The target is a DUF427 domain-containing protein.

Target sequence: MTLTDKIKSIFKHDIQDSASSSKMSAKAVVNGVVIAETDRYEKVEGNVYFPPESLKSDYFKTTETHTACPWKGLASYYTIDIGDGNPLVDAAWYYPEPKPAASNITGYVAFYKNKVQITA

Starting nanobody, numbered sequentially rather than by an antibody scheme: QVQLQESGGGLVQAGGSLRLSCAASGFISDFARVGWYRQAPGKEREFVAAIFSDGSTYYADSVKGRFTISRDNAKNTVYLQMNSLKPEDTAVYYCAASLDNGPDGFDYWGQGTQVTVSS

Predicted structure:
Amino acid sequence: MTLTDKIKSIFKHDIQDSASSSKMSAKAVVNGVVIAETDRYEKVEGNVYFPPESLKSDYFKTTETHTACPWKGLASYYTIDIGDGNPLVDAAWYYPEPKPAASNITGYVAFYKNKVQITA
Amino acid sequence: QVQLQESGGGLVQAGGSLRLSCAASGFISDFARVGWYRQAPGKEREFVAAIFSDGSTYYADSVKGRFTISRDNAKNTVYLQMNSLKPEDTAVYYCAASLDNGPDGFDYWGQGTQVTVSS
């Protein structure tokens, strides 16, 4: 065993500790702009649901659009507008008063993935 | 008009395996989500597994580690590999698909295939 081997085994930098610089487990991005980010989210039917407090609220405008799900209840919608002249109409939804089977996502927001980039 | 056709159901002893197939009349790669649901007699239809167009997957807790969903775009087919089957897995299994990931659930449904797991 050479001196170099002993130095290498003793002098081991945990330089890769900086590889955990991002703590965020879920992000929603529109055209390079982060509009929501959280390390606490729910997954339902393959959708990532963001807590309402994780939204960058200036980008979200409520709409009058509603749709009904037999087991989740009545969805309400947001239009997303990042100020680029191309608002994404009704691109996010949430359940303000979900049915009991979906109570874990009360007020949480999910996004159409063909309009919003989602990483989790 | 999209049509989904399930196959591969049948009778199997507990501990056994089955592979379900879901073939689509359109391109399976055009769907944001393809999934499997099941309904046992006297119970509500429940989610089993789904695969997104980006290849990510999601499973119900009751099947994690035993079931695997996969997609073969060349064969235009989604598979559900079911291992370590239990009598509780006995149900009609439905393939479902949606063009987007919206809140309305799935737009298209198959007719279902029976899976029966004997003790």
């Amino acid at each position: 065993m050479t001196l170099t081997d002993k130095i290498k085994s003793i002098f081991k930098h945990d330089i890769q500790d900086s590889a955990s610089s991002s703590k965020m487990s879920a992000k929603a991005v529109v055209n390079g702009v982060v509009i929501a980010e959280t390390d606490r989210y729910e997954k339902v039917e393959g959708n990532v649901y963001f807590p309402p407090e994780s939204l960058k609220s200036d980008y979200f405008k409520t709409t009058e659009t509603h749709t009904a799900c037999p087991w989740k209840g009545l969805a309400s919608y947001y239009t997303i507008d990042i100020g680029d002249g191309n608002p994404l109409v009704d691109a996010a939804w949430y359940y303000p008063e979900p049915k009991p089977a979906a109570s874990n996502i009360t007020g949480y927001v999910a996004f159409y993935k063909n309009k919003v980039q989602i990483t989790a | 008009q999209v049509q989904l056709q399930e196959s591969g159901g049948g009778l199997v002893q507990a501990g056994g395996s089955l592979r379900l197939s879901c073939a689509a009349s359109g391109f399976i790669s055009d769907f944001a989500r393809v999934g499997w649901y099941r309904q046992a007699p006297g119970k509500e239809r429940e989610f089993v597994a789904a695969i997104f167009s980006d290849g990510s997957t999601y499973y119900a807790d009751s099947v994690k580690g035993r079931f695997t969903i996969s997609r073969d775009n060349a064969k235009n087919t989604v598979y559900l590999q079911m291992n370590s089957l239990k009598p509780e897995d006995t149900a009609v299994y439905y393939c479902a698909a949606s063009l987007d990931n919206g809140p309305d659930g799935f737009d298209y449904w198959g007719q279902g295939t029976q899976v029966t797991v004997s003790s």

All structures described here are models, and the effects on binding are estimates drawn from them, with no experimental test.

## Mutant 1: positions 100 and 101

The first mutant changes aspartate 100 to serine and asparagine 101 to serine in the binder's CDR3 loop. With the starting sequence as the baseline, the edits lower predicted affinity for the target.

Originally, binder Asp100 rests against target Tyr112. Binder Asn101 hydrogen-bonds to target Asn47 and to the backbone of target Phe111 and Lys113, while lying against Tyr112 and Lys113. The mutant cannot be placed reliably, possibly because serine is too short to sustain this network, although the two edits are not separated here. The starting sequence remains the working design.

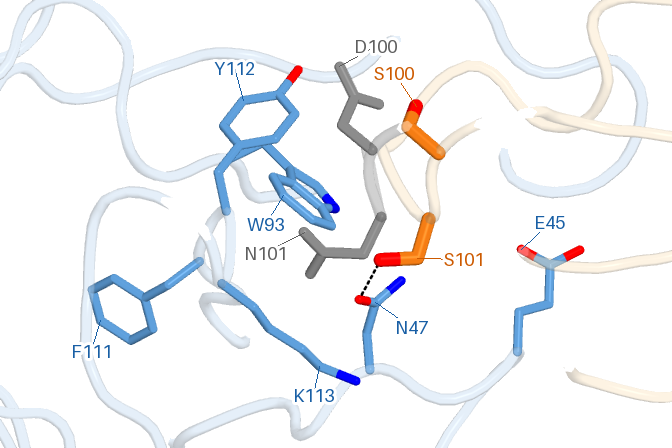
Asparagine 101 to serine and aspartate 100 to serine near target Asn47, Tyr112 and Lys113, with old side chains gray, new ones orange and target residues blue. Each close-up shows one of several predicted models, with close polar atoms joined by dashes; the text goes by what most predictions agree on, which may be fewer bonds.

## Mutant 2: positions 52 and 100

With phenylalanine 52 to tyrosine in CDR2 and aspartate 100 to serine in CDR3, predicted binding is stronger than for the working design.

Binder Phe52 lies against target Gly46 and Lys113, whereas Tyr52, with its added hydroxyl, contacts target Glu45 and hydrogen-bonds to it. Binder Ser100 only grazes target Tyr112. The binder also shifts, bringing its Tyr58 against target Trp71 and taking its Pro103 off target Ala75. The new hydrogen bond may contribute, but neither edit can be credited alone. Both are carried forward.

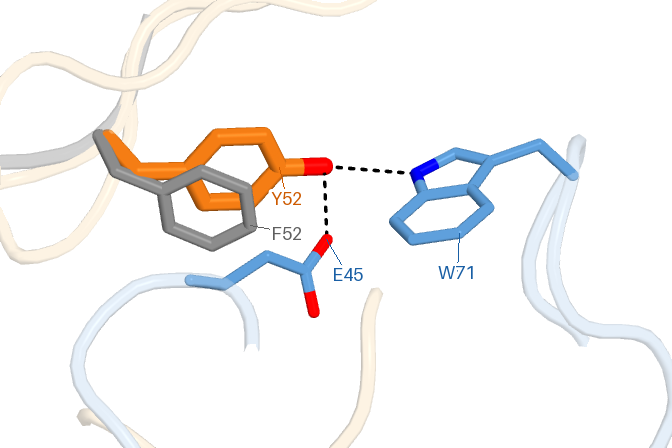
Phenylalanine 52 to tyrosine with target Glu45 and Trp71, the old binder superimposed on the new pose.

## Mutant 3: position 58

Computationally, the binder carrying tyrosine 58 to aspartate in CDR2 binds favorably compared with the working design.

The tyrosine lies against target Glu45 and Trp71, while the aspartate makes only marginal contact with Glu45. Binder Tyr52 gains contact with target Gly46 but loses its hydrogen bond to Glu45, so that bond appears dispensable. The contacts do not readily explain the gain, since neighboring carboxylates would ordinarily repel. Asp58 joins the working design.

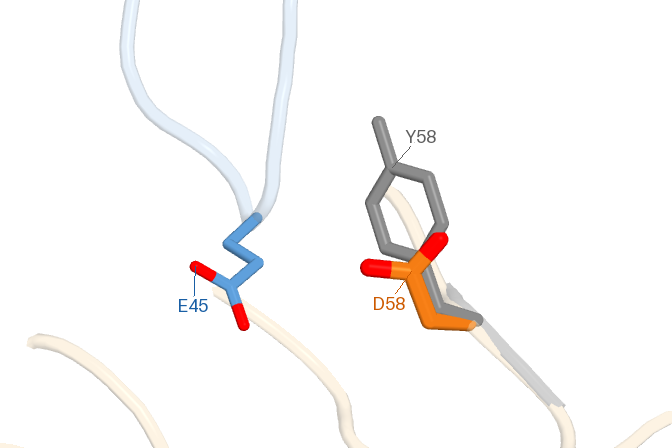
Tyrosine 58 to aspartate beside target Glu45, the old binder superimposed on the new pose.

## Mutant 4: positions 33, 57, 99 and 104

The binder receives arginine 33 to lysine in CDR1, threonine 57 to isoleucine in CDR2, and leucine 99 to tyrosine and aspartate 104 to glutamate in CDR3. What follows is a predicted enhancement of binding.

Binder positions 33, 57 and 99 have no persistent contact with the target before or after. Binder Asp104 only brushes target Thr67, Tyr77 and Tyr112, whereas Glu104 lies against Tyr112 and hydrogen-bonds to it. The extra methylene plausibly gives the carboxylate the necessary reach, though its contribution is not isolated. All four edits are kept.

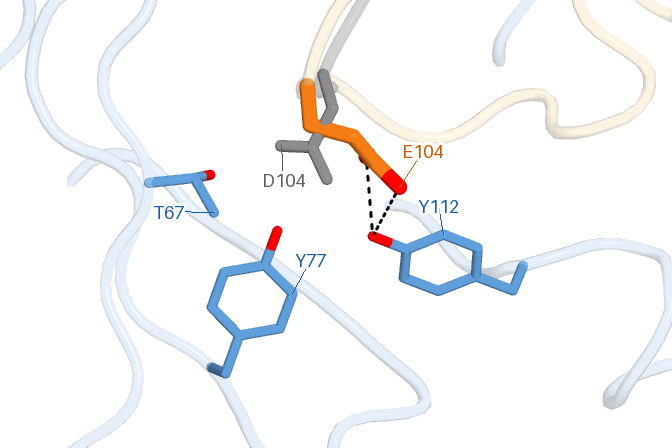
Aspartate 104 to glutamate with target Thr67, Tyr77 and Tyr112.

## Mutant 5: positions 57 and 104

Relative to the working design, reverting isoleucine 57 to threonine and glutamate 104 to aspartate lowers predicted affinity.

Binder Asp104 settles against target Thr67, giving up the hydrogen bond and packing that glutamate makes with target Tyr112. Neither residue at binder position 57 engages the target steadily. Side-chain length at 104 is therefore the likelier cause, although an indirect effect from 57 remains possible. Ile57 and Glu104 stay.

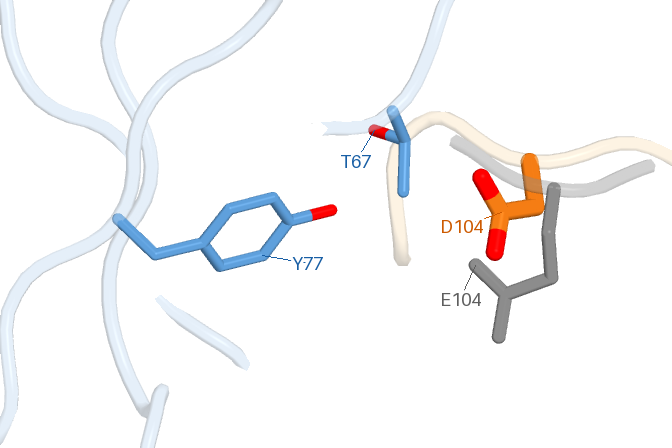
Glutamate 104 to aspartate with target Thr67 and Tyr77, the old binder superimposed on the new pose.

## Mutant 6: positions 52, 53, 58 and 101

With tyrosine 52 to leucine, serine 53 to threonine, aspartate 58 to glutamate and asparagine 101 to methionine in place, predicted binding is far weaker than for the working design.

No dependable complex emerges. In the working design's CDR2, Tyr52 covers target Glu45 and Gly46, Ser53 skims target Lys113, and Asp58 sits near the similarly charged Glu45. Any of these contacts could be disturbed. Methionine at binder position 101 also lacks the amide suited to bonding with the target's Asn47 and backbone, a likely but unseparated cost. None of the edits is kept.

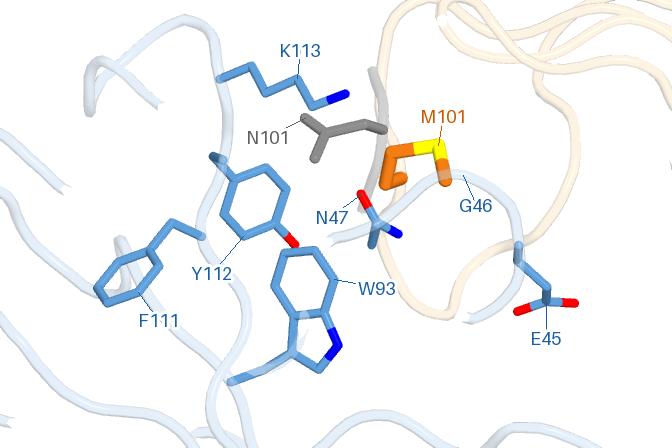
Asparagine 101 to methionine near target Asn47, Phe111, Tyr112 and Lys113, the mutant superimposed on the earlier pose.

## Mutant 7: position 102

In the calculations, the binder carrying glycine 102 to leucine in CDR3 binds very unfavorably compared with the working design.

Binder Gly102 makes only glancing contact with target Trp93 and Tyr112, and the leucine mutant has no well-defined placement. There may be too little room for a side chain beside these rings, or the loop may need backbone angles that glycine adopts most easily. Glycine is retained.

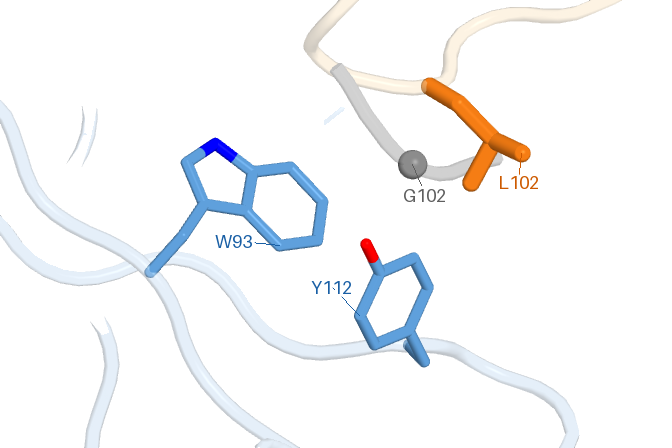
Glycine 102 to leucine with target Trp93 and Tyr112.

## Mutant 8: position 101

The binder is changed by asparagine 101 to serine alone. The predicted consequence is a severe impairment of binding.

Binder Ser101 keeps the backbone hydrogen bond with target Asn47. It loses the other bond to Asn47, the bonds to the target backbone at Phe111 and Lys113, and the packing against Tyr112 and Lys113. Binder Pro103 gains contact with target Ala75 and Tyr77, evidently without compensating. This isolated edit suggests that a short hydroxyl cannot replace an amide that donates and accepts hydrogen bonds through separate atoms. Asn101 stays.

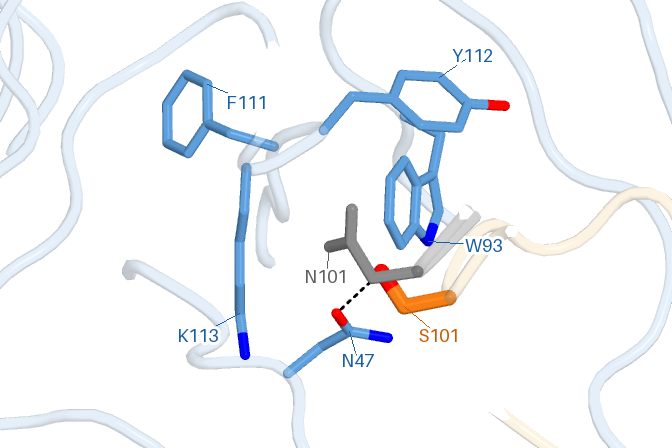
Asparagine 101 to serine with target Asn47, Phe111, Tyr112 and Lys113.

## Mutant 9: positions 56, 100, 102 and 104

This mutant combines serine 56 to arginine in CDR2 with serine 100 to threonine, glycine 102 to aspartate and glutamate 104 to serine in CDR3. Against the working design, the edits sharply lower predicted affinity.

Beforehand, binder Ser56 lightly touches target Gly46, as binder Ser100 does target Tyr112. The mutant's own contacts are too uncertain to read. Its Asp102 may crowd target Trp93 and Tyr112 or strain the loop, and its Ser104 is probably too short to reach Tyr112. The edits are discarded.

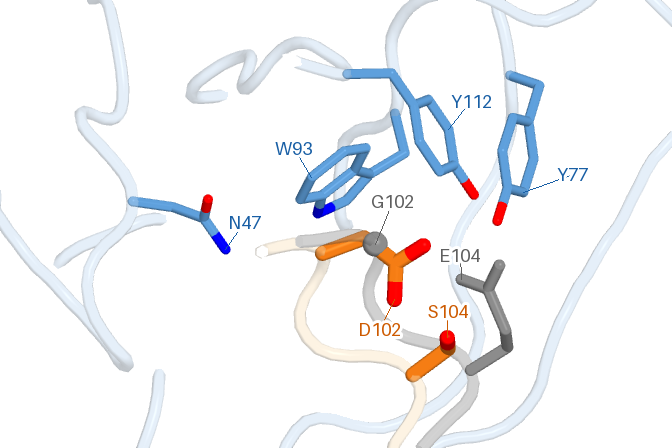
Glutamate 104 to serine and glycine 102 to aspartate near target Trp93 and Tyr112, the mutant superimposed on the earlier pose.

## Mutant 10: position 103

With proline 103 to isoleucine in CDR3, binding is expected to be much weaker than for the working design.

Binder Pro103 rests on target Trp93, and the mutant finds no convincing bound arrangement. Isoleucine is also nonpolar, so hydrophobicity alone seems insufficient. Proline's ring both restrains the backbone and fits well against aromatic faces, and either property could matter here. Proline is retained.

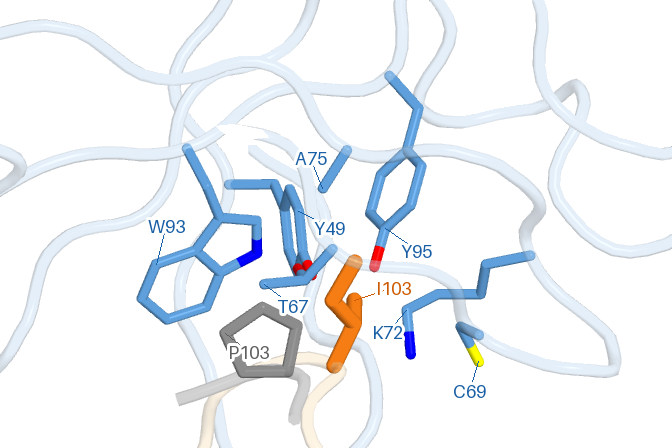
Proline 103 to isoleucine near target Ala75, Trp93 and Tyr95, the mutant superimposed on the earlier pose.

## Mutant 11: positions 30, 52, 99 and 101

The edits are aspartate 30 to serine in CDR1, tyrosine 52 to phenylalanine in CDR2, and tyrosine 99 to aspartate and asparagine 101 to serine in CDR3. Computationally, this mutant binds far less favorably than the working design.

Its position on the target is unresolved. Binder Asp30 and Tyr99 have no lasting target contacts to lose, and Phe52 preserves the ring that lies on target Glu45 and Gly46. Losing the hydrogen bonds of binder Asn101 could suffice to explain the result, as in mutant 8. The working design stands.

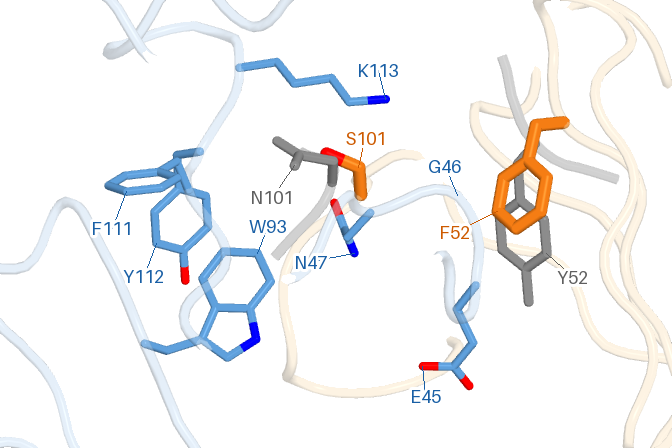
Asparagine 101 to serine and tyrosine 52 to phenylalanine with target Glu45, Gly46, Asn47 and Tyr112.

## Mutant 12: positions 52 and 101

The binder takes only tyrosine 52 to phenylalanine and asparagine 101 to serine. A large impairment of modeled binding follows.

Binder Phe52 still lies against target Glu45 and Gly46, but Ser101 again keeps only the backbone bond with target Asn47. The binder moves, so that its Phe47 meets target Glu45 and its Pro103 touches target Ala75 and forms a backbone hydrogen bond to target Tyr95. Meanwhile, binder Asp54 loses its salt bridge with target Lys43, and binder Glu104 leaves target Tyr112. Ser101 is probably the main liability, though Phe52 may contribute to the movement. Neither edit is adopted.

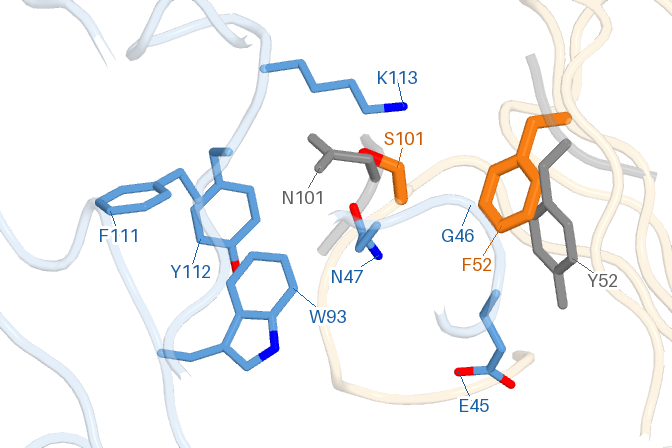
Asparagine 101 to serine and tyrosine 52 to phenylalanine with target Glu45, Gly46, Asn47 and Lys113.

## Mutant 13: positions 32, 57, 101 and 104

With the working design as the baseline, alanine 32 to glycine, isoleucine 57 to threonine, asparagine 101 to serine and glutamate 104 to aspartate greatly lower predicted affinity.

Binder Ala32, in CDR1, and Ile57 make no consistent target contact, whereas Asn101 and Glu104 both engage target Tyr112. Shortening these two side chains plausibly loosens CDR3, although the modeled complex is too uncertain to show how. The edits are set aside.

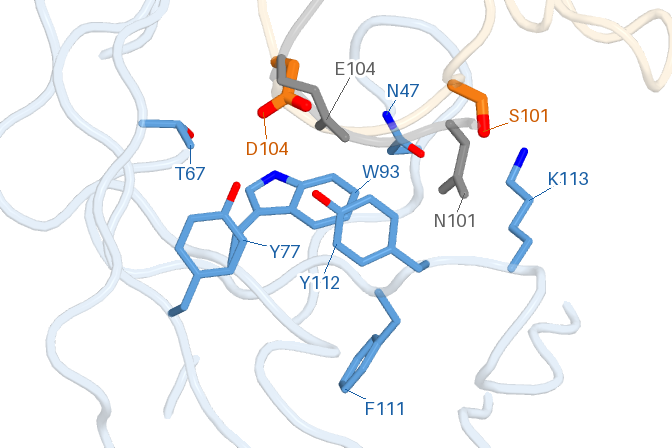
Asparagine 101 to serine and glutamate 104 to aspartate with target Asn47, Thr67 and Tyr112.

## Mutant 14: positions 57, 100, 101 and 104

With isoleucine 57 to threonine, serine 100 to threonine, asparagine 101 to serine and glutamate 104 to aspartate in place, computed binding is far weaker than for the working design.

Again there is no trustworthy placement, and lost hydrogen bonds at binder positions 101 and 104 are the probable cause. Binder Ser100 is only at the edge of target Tyr112, and the effect of threonine there cannot be distinguished. The working design is unchanged.

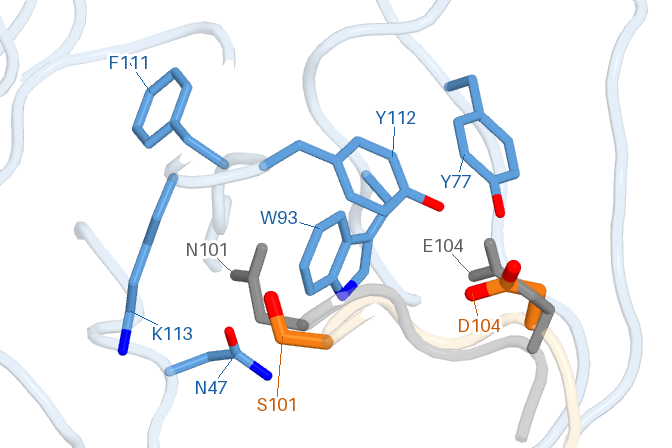
Asparagine 101 to serine and glutamate 104 to aspartate with target Asn47, Tyr77 and Tyr112.

## Mutant 15: positions 54 and 103

The binder carrying aspartate 54 to leucine in CDR2 and proline 103 to tyrosine in CDR3 is predicted to bind much less favorably than the working design.

No clear binding mode emerges. Leucine cannot form the salt bridge that binder Asp54 makes with target Lys43, and tyrosine replaces the compact proline against target Trp93 with a much larger group. Either loss could be responsible, and neither edit is kept.

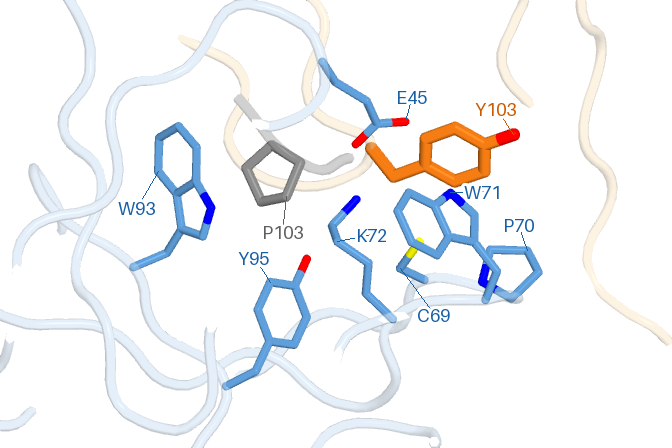
Proline 103 to tyrosine with target Trp71, Lys72, Trp93 and Tyr95.

## Mutant 16: position 102

The binder is changed by glycine 102 to tyrosine. What follows is a major predicted impairment of binding.

Although binder Gly102 borders target Trp93 and Tyr112, adding an aromatic partner for them yields no credible complex. As with leucine, limited space or a need for glycine's backbone geometry would explain the result. Glycine stays.

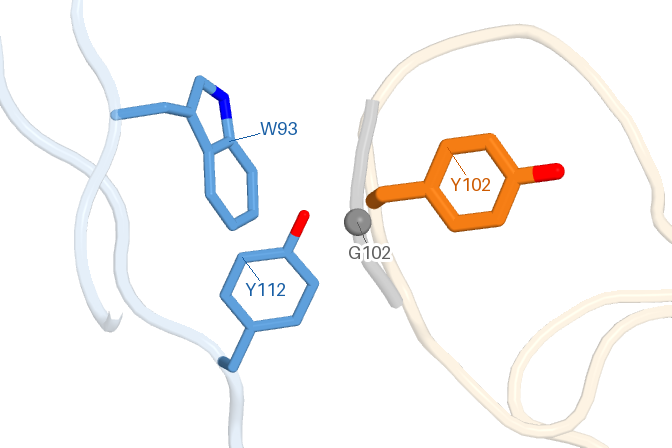
Glycine 102 to tyrosine with target Trp93 and Tyr112, the mutant superimposed on the earlier pose.

## The resulting design

The best design overall is mutant 4, whose interface is modeled with confidence and whose predicted binding is far stronger than that of the starting nanobody. It differs from the start by Lys33, Tyr52, Ile57, Asp58, Tyr99, Ser100 and Glu104.

Final sequence: QVQLQESGGGLVQAGGSLRLSCAASGFISDFAKVGWYRQAPGKEREFVAAIYSDGSIDYADSVKGRFTISRDNAKNTVYLQMNSLKPEDTAVYYCAASYSNGPEGFDYWGQGTQVTVSS

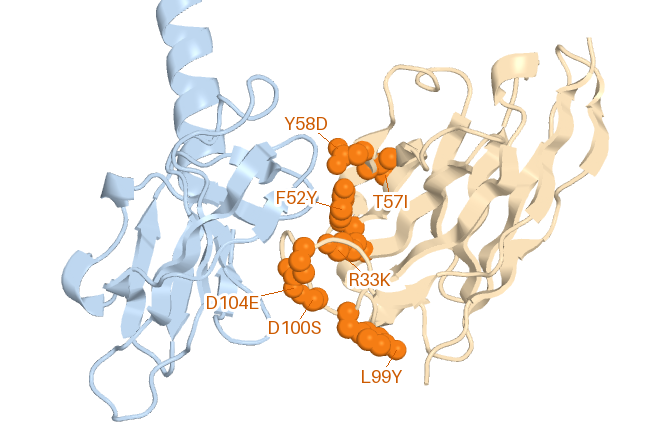
The whole final complex, with the target pale blue, the binder pale orange and the side chains that differ from the start as orange spheres.

## What the target asks of a binder

The predictions favor a CDR3 that presents Asn101 to the target's Asn47 and its backbone at Phe111 and Lys113, followed by glycine at 102 and proline at 103 against target Trp93. At binder position 104 they favor a carboxylate long enough to reach target Tyr112, although this preference is never isolated. In CDR2, the favored interface has an aromatic ring at 52 over target Glu45 and Gly46, and an acidic residue at 54 paired with target Lys43, both inferred from contacts and combined edits. Aspartate is preferred to tyrosine at binder position 58, for reasons the contacts leave open.

The predictions argue against shortening the binder's Asn101 or removing its amide, adding a large side chain at 102, and replacing Pro103 with a bulkier residue. The modeled gains all come from edits that leave this three-residue segment intact.